# Mutating a minibinder against Yersinia ruckeri acyl-homoserine-lactone synthase

The starting design is a 67-residue minibinder that lays three strands against the acyl-homoserine-lactone synthase of Yersinia ruckeri, mostly near the target's N-terminus.

Target sequence: MLEIFDVSYEELMDMRSDDLYRLRKKTFKDRLQWAVNCSNDMEFDEYDNPNTRYLLGIYGNQLICSVRFIELHRPNMITHTFNAQFDDIILPEGNYIESSRFFVDKSGAKTLLGNRYPISYVLFLAVINYTRHHKHTGIYTIVSRAMLTILKRSGWQFDVIKEAFVSEKERIYLLRLPVDKHNQALLASQVNQVLQGSDSALLAWPISLPVIPELV

Starting binder: MKAVWILVYQKDNPREVLKERLKDIPPGEKAPYRLVIVDEDGNSRRYKLPPMTVEELIEFVKEVIAQ

Here is the predicted structure of the unmutated complex.
Amino acid sequence: MLEIFDVSYEELMDMRSDDLYRLRKKTFKDRLQWAVNCSNDMEFDEYDNPNTRYLLGIYGNQLICSVRFIELHRPNMITHTFNAQFDDIILPEGNYIESSRFFVDKSGAKTLLGNRYPISYVLFLAVINYTRHHKHTGIYTIVSRAMLTILKRSGWQFDVIKEAFVSEKERIYLLRLPVDKHNQALLASQVNQVLQGSDSALLAWPISLPVIPELV
Amino acid sequence: MKAVWILVYQKDNPREVLKERLKDIPPGEKAPYRLVIVDEDGNSRRYKLPPMTVEELIEFVKEVIAQ
């Protein structure tokens, strides 16, 4: 079973976060070549703090995927790291969260779950299920062009608030991701095209989904 | 020693689920489990356990679920 559940910063630190932060470095520094801070072969920043929550996707005690959440009213990447790009944006009041550091360990997912396992769409479904379970109003996130493309393919209907440049040829996109039942159903349907699971399992929090059986 | 995360639903049979998910852990080997027990509403109880065997973990989960 692939299992996706949330942990607090304290829970993560109590078990040593090295596996998570090493996979973040491998993804964002080594593969994507983002300008991130790294120390001792790990990537973490000031938004990894006691107010932070994480989703962990685990199969056979291996970390496959993760995403980070911060309450939108707290210091976050939109208001601080990318302030110069988004200082003209008025963020809403209320129970919104910011997501960041969305990643899949592509080699691990291929090896353990198979080539056709829809791991990115499963993690999107987990994000919307978590957000609805905890009664958050919605999600703000800054994404790359590559992530924007994946989100559009998933069928998640969202708003592009602003496009900005981080360099002459590199753009980032501030998104508002709605967490309504219609979008939840669209994501669940996308995942179900491959997994052929029950609708109740796809709409639950936490998520526990089978690995795709081979046709025999 | 690396922690072993385990998620169990309150409606599960603990022995069946844990023996299957932890089948690669040698009998009698102790591991530091991080246990998440999920009720039917999706709420969780969390346990940081000292190093224990799979059989000790099964008995702990059976006791907690029976509460």

On the binder's first strand, Trp5 rests against target Phe5, Val7, Met15 and Ile58, while Leu7 and Tyr9 reach target Pro206. Around them, binder Lys2, Arg21, Arg46 and Lys48 form salt bridges with acidic target residues.

All structures and binding outcomes here are computed, and none is measured. Each trial mutates the working design, meaning the best design so far, and is compared with it.

## Trial 1: V4I and Y9S

Once V4I and Y9S are in the sequence, predicted affinity is lower. On the first strand, Ile4 touches target Asn61 just as valine does. Ser9, however, gives up tyrosine's hydrogen bond to the target Pro206 backbone and its contact with target Ser208. That lost reach may be the cost, though neither mutation is isolated.

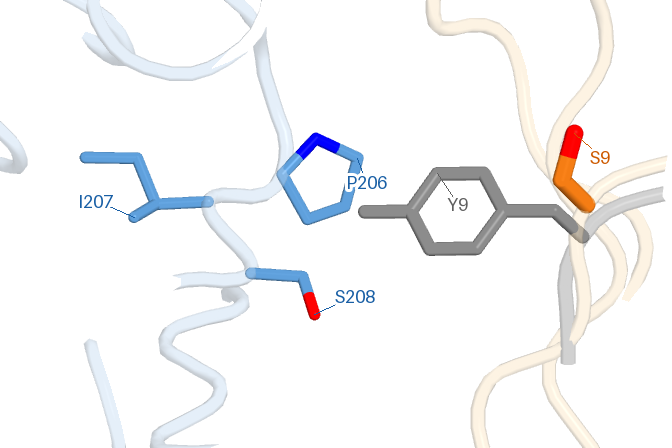
Y9S near target Pro206, Ile207 and Ser208, with the old side chain gray, the new one orange and target residues blue. The close-ups each come from a single predicted structure, whose polar contacts are dashed; the text follows the consensus of the predictions, so the two can differ.

## Trial 2: V4R, G42Y and R46F

The V4R, G42Y and R46F variant seems, by prediction, to bind far more weakly than the working design. It has no reliable placement on the target. Phenylalanine cannot replace the salt bridges from third-strand Arg46 to target Asp6 and Glu11, but the charge at binder position 4 or the bulk at 42 could also matter.

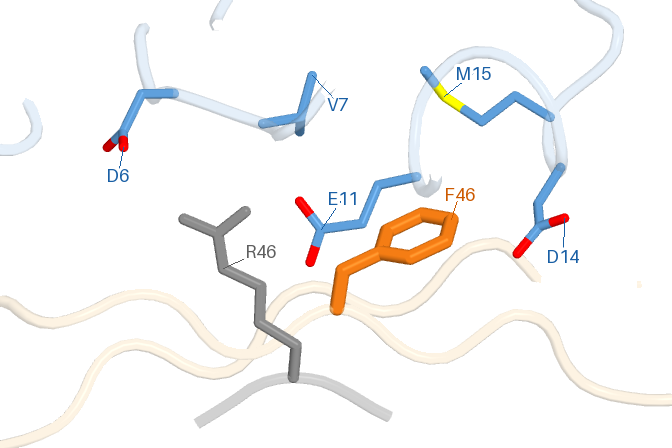
R46F beside target Asp6, Val7 and Glu11.

## Trial 3: W5Y and L7Y

Bottom line on W5Y and L7Y: much poorer predicted binding. Both original first-strand side chains lean on target Phe5, and the variant's position is too uncertain to assign new contacts. Tyrosine may cover the hydrophobic patch less well than tryptophan, or crowd the space leucine occupies.

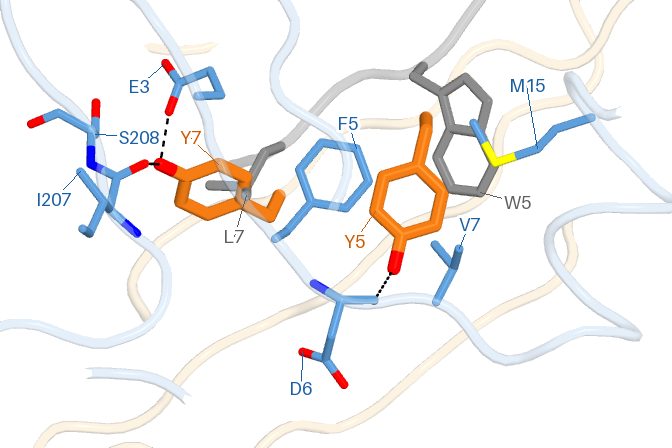
W5Y and L7Y with target Glu3, Phe5, Val7 and Met15.

## Trial 4: A3D and Y9S

Modelled affinity after A3D and Y9S stands about level with that of the working design, so neither is kept. In a binder loop, Asp3 retains alanine's backbone hydrogen bond to target Asn61 and adds a salt bridge and hydrogen bond with target Arg16. Ser9 again loses tyrosine's contacts, so a gain and a loss may be cancelling.

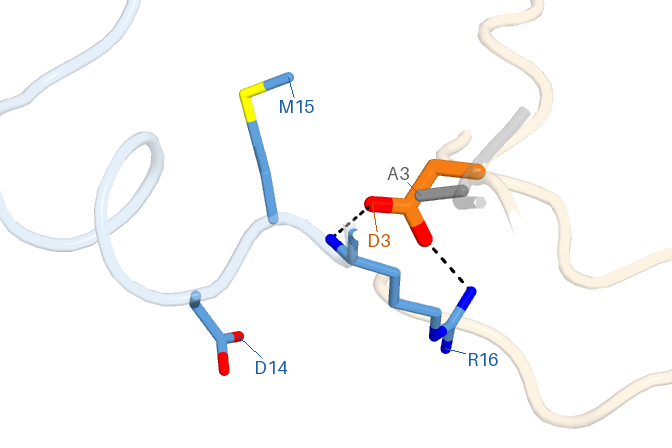
A3D beside target Asp14, Met15 and Arg16.

## Trial 5: K2H, A3T and L7K

With K2H, A3T and L7K introduced, predicted affinity falls sharply. No dependable binding arrangement emerges. Mostly neutral histidine is a poor substitute in the loop's salt bridge to target Asp19, threonine adds branching next door, and lysine puts a charge where leucine meets target Glu3, Phe5 and Pro206. Their effects cannot be separated here.

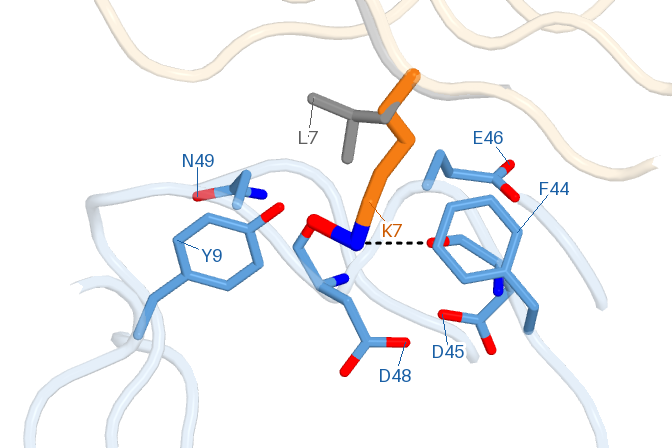
L7K with target Tyr9, Phe44, Asp45 and Glu46, the earlier binder overlaid on the variant's pose.

## Trial 6: R21N and G42L

Once R21N and G42L are in place, affinity is expected to be far lower. The first helix loses the arginine that pairs with target Glu3, and leucine adds bulk where third-strand Gly42 grazes target His133, Trp205 and Pro206. Either could be responsible, and the modelled complex is too uncertain to tell.

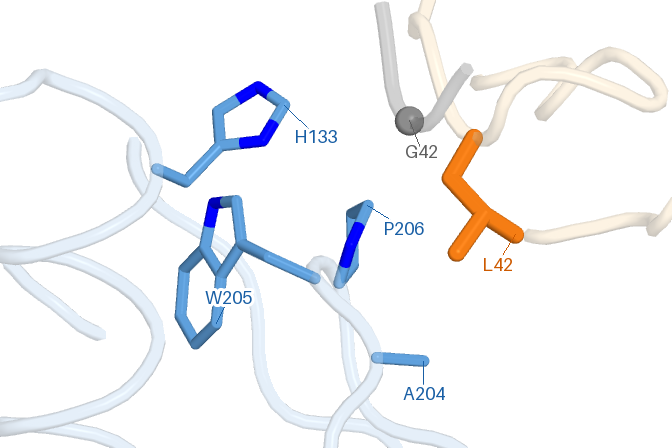
G42L near target His133, Trp205 and Pro206.

## Trial 7: V4I and K48Q

The V4I and K48Q variant appears weaker than the working design in computed affinity. Binder Ile4 keeps the contact with target Asn61. Third-strand Gln48 still touches target Asp14 but cannot form lysine's salt bridge. Losing that charge may hurt, although binder Arg34 picks up a bridge to the same aspartate, and some first-strand packing also disappears.

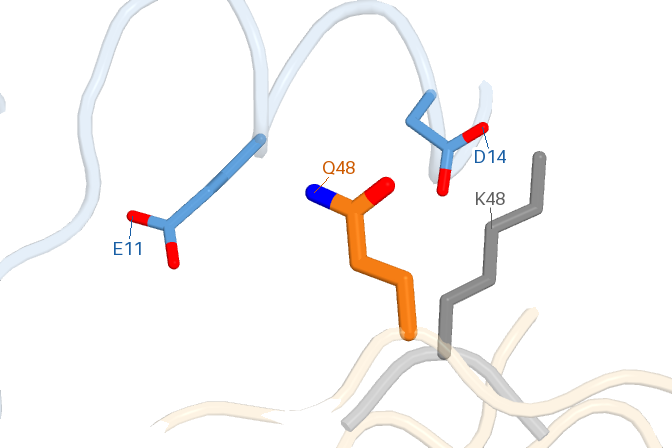
K48Q with target Glu11 and Asp14.

## Trial 8: W5F, Y9S and K48Q

The verdict on W5F, Y9S and K48Q: far poorer modelled binding. The binder cannot be placed with confidence. Y9S and K48Q have each appeared in milder outcomes, which casts suspicion on the smaller ring at position 5 without ruling out a combined effect.

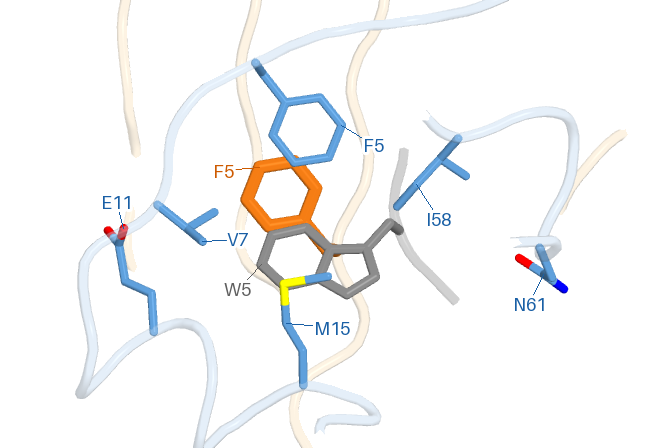
W5F among target Phe5, Val7, Met15 and Ile58.

## Trial 9: R34Y and R46K

Predicted affinity after R34Y and R46K stands above that of the working design, and both are carried forward. Second-strand Arg34 only brushes target Asp14 and Met15, whereas Tyr34 lies against that methionine and hydrogen-bonds to its backbone. Binder Lys46 keeps the salt bridge to target Glu11 and the bond to the Asp6 backbone, trading the Asp6 salt bridge for packing against target Val7 and Met15. Better coverage of this hydrophobic patch plausibly explains the pair's gain.

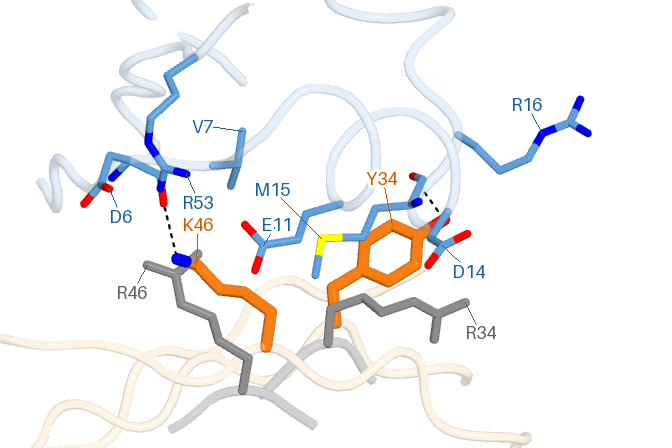
R46K and R34Y with target Asp6, Val7, Glu11 and Met15.

## Trial 10: Y34F and S44Q

With Y34F and S44Q introduced, computed affinity rises slightly, and both are kept. Binder Phe34 loses the hydroxyl's hydrogen bond but stays against target Met15. On the third strand, Ser44 scarcely reaches target Asp6, while the longer glutamine hydrogen-bonds to it and touches target Pro206. The extra reach may outweigh the lost bond.

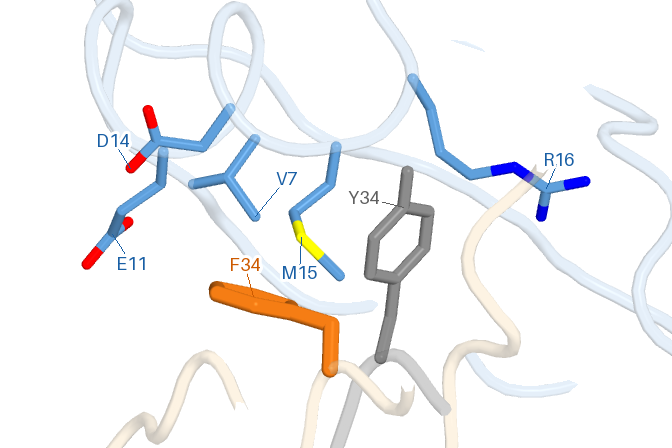
Y34F near target Val7, Asp14 and Met15.

## Trial 11: L7K

Once L7K is in the sequence, predicted affinity is slightly higher, and it joins the working design. Like leucine, Lys7 lies along target Glu3 and Phe5. It gives up target Pro206 but adds a salt bridge to Glu3 and hydrogen bonds to the target backbone at Ile4 and Ile207. A hydrocarbon stem with a charged tip seems to suit this mixed surface. The drop in trial 5 therefore probably reflects the accompanying mutations or the earlier background.

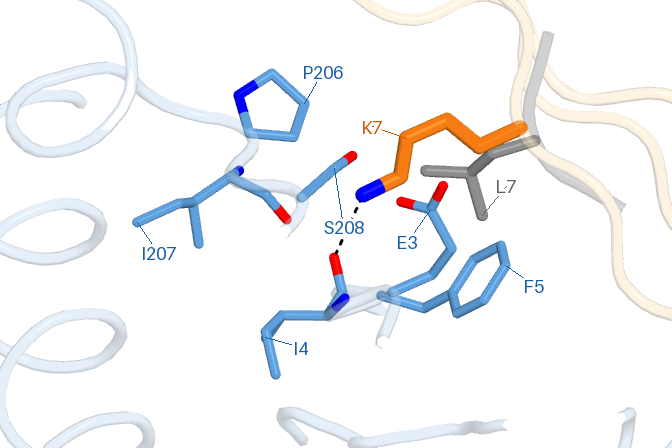
L7K with target Glu3, Ile4, Phe5 and Ile207.

## Trial 12: N13D, K46R and K62E

Seemingly, the N13D, K46R and K62E variant has about the same predicted affinity as the working design, which stays as it is. Binder Arg46 regains its salt bridge to target Asp6, with no evident net benefit. Loop position 13 and second-helix position 62 make no lasting target contact before or after.

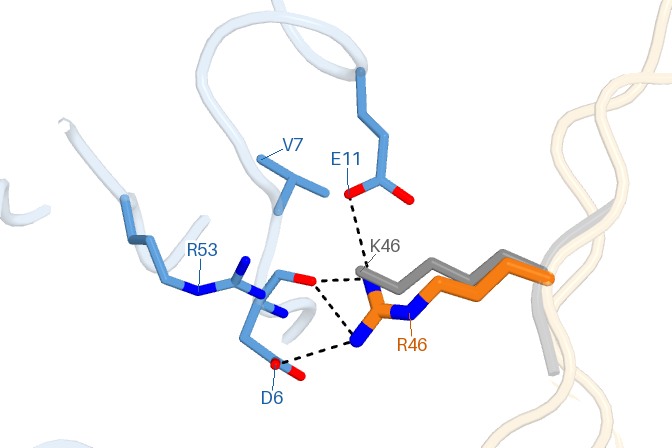
K46R beside target Asp6, Glu11 and Arg53.

## Trial 13: W5E

Bottom line on W5E: far poorer predicted binding. In the working design, Trp5 contacts target Phe5, Val7, Met15, Arg16, Leu56 and Ile58. With glutamate there, no trustworthy pose remains. This single mutation isolates the position, and the likely problem is swapping a broad ring for a small, charged group on a largely nonpolar surface.

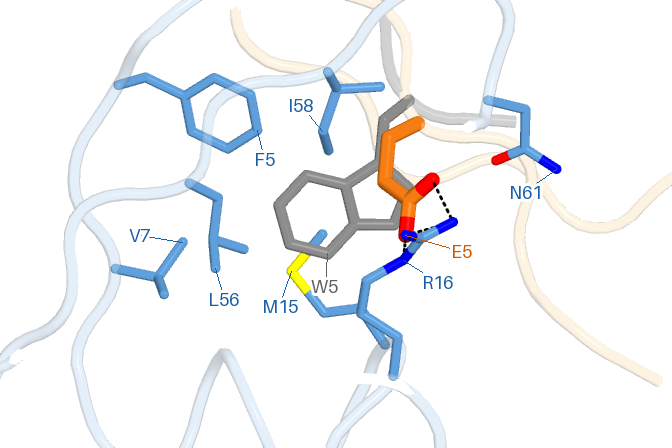
W5E among target Phe5, Val7, Met15, Leu56 and Ile58.

## Trial 14: F34R and K46R

Computed affinity after F34R and K46R stands below that of the working design. Binder Arg34 and Arg46 gain salt bridges to target Asp14 and Asp6, respectively. However, position 34 loses target Val7, and binder Trp5 loses target Met15 and Arg16. Since K46R looks tolerated in trial 12, removing the ring is the likelier cause.

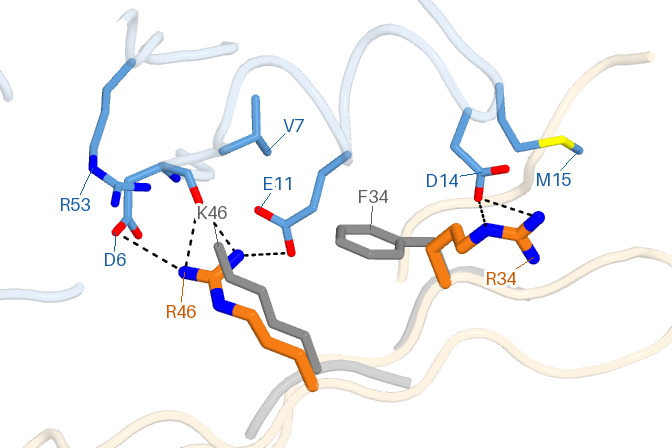
K46R and F34R with target Asp6, Val7, Asp14 and Met15.

## Trial 15: W5V and G42T

With W5V and G42T introduced, modelled affinity drops steeply. The binder's placement is unresolved. Valine is hydrophobic but probably too small to span the patch under Trp5. Threonine also adds bulk near target Trp205 and Pro206, so it may share the blame.

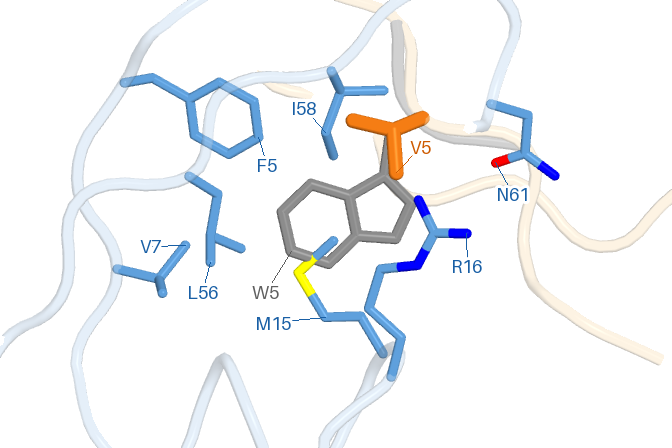
W5V near target Phe5, Met15, Leu56 and Ile58.

## Trial 16: W5E, V38M and D41L

Once W5E, V38M and D41L are present, expected affinity is far lower. The binder sits differently: Glu5 has no stable partner, and second-strand position 38 leaves target Pro206 to skim Glu43 and Arg101. Loop position 41, previously free, meets target Phe82, Ile142, Val143 and Ile172. These contacts apparently cannot make up for the tryptophan.

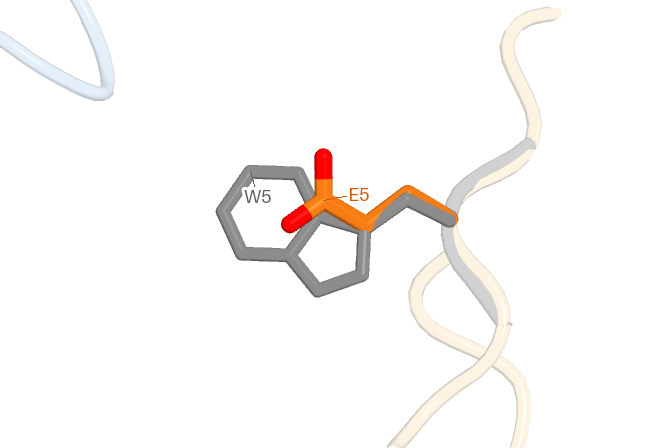
W5E, with the earlier binder overlaid on the variant's pose.

## Trial 17: N13D, K46R and Y47F

The N13D, K46R and Y47F variant seems slightly stronger in predicted affinity, and all three are kept. Binder Arg46 adds packing and a salt bridge at target Asp6 while holding Glu11. Neither position 13 nor third-strand position 47 steadily touches the target, before or after. Trial 12 shares N13D and K46R, so the difference may lie in adding Y47F or omitting K62E. The contacts do not explain it.

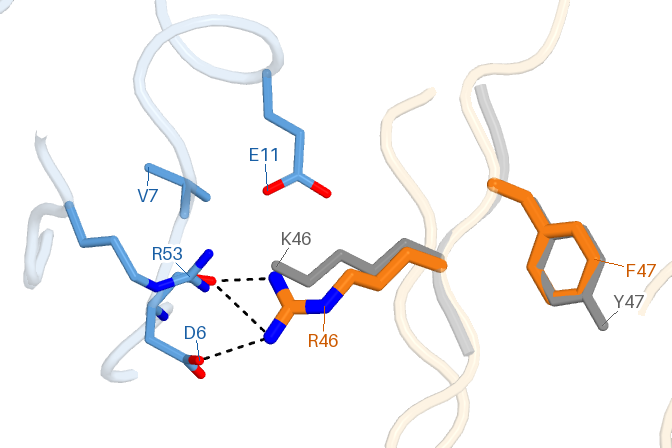
K46R and Y47F with target Asp6, Val7, Glu11 and Arg53.

## Trial 18: V36I

The verdict on V36I: slightly poorer predicted binding, so valine stays. Both side chains meet target Phe5 from the second strand. Binder Tyr9 shifts its hydrogen bond from target Ser208 to the Ile207 backbone, suggesting that the extra carbon nudges the fit.

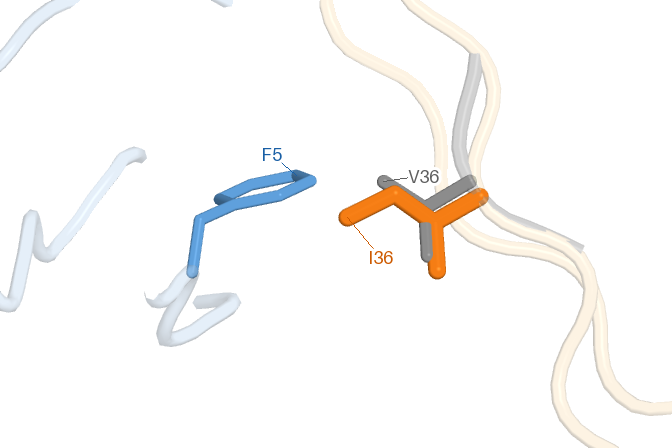
V36I beside target Phe5.

## The final design: L7K, N13D, R34F, S44Q and Y47F

The best design overall comes from trial 17: MKAVWIKVYQKDDPREVLKERLKDIPPGEKAPYFLVIVDEDGNQRRFKLPPMTVEELIEFVKEVIAQ

Its predicted binding is far better than that of the starting design, with moderate confidence in the modelled interface. Binder position 46 ends as it begins, with arginine.

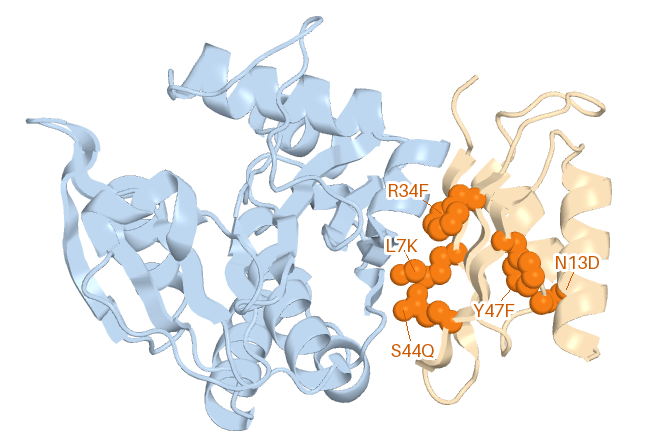
The final complex, with the target pale blue, the binder pale orange and side chains that differ from the start as orange spheres.

## What this target wants from a binder

The predictions favor tryptophan at binder position 5, covering the hydrophobic patch around target Phe5, Val7, Met15 and Ile58. Every variant that replaces it fares far worse, though only glutamate is tried alone. The preferred supporting residues are an aromatic ring at 34, near target Val7 and Met15, and valines at 36 and 38, against target Phe5 and Pro206.

Around that center, the predictions favor long side chains with polar tips. Binder Lys7 and Arg21 pair with target Glu3, Lys2 with target Asp19, and Lys48 with target Asp14. Either arginine or lysine at 46 serves target Glu11, while binder Gln44 and Tyr9 hydrogen-bond to target Asp6 and Ser208, respectively.

On this computed evidence, avoid shrinking Trp5 or trading the ring at 34 for another salt bridge. Be wary, too, of removing the surrounding positive charges or enlarging binder Val4 or Gly42, although those warnings rest on combined mutations.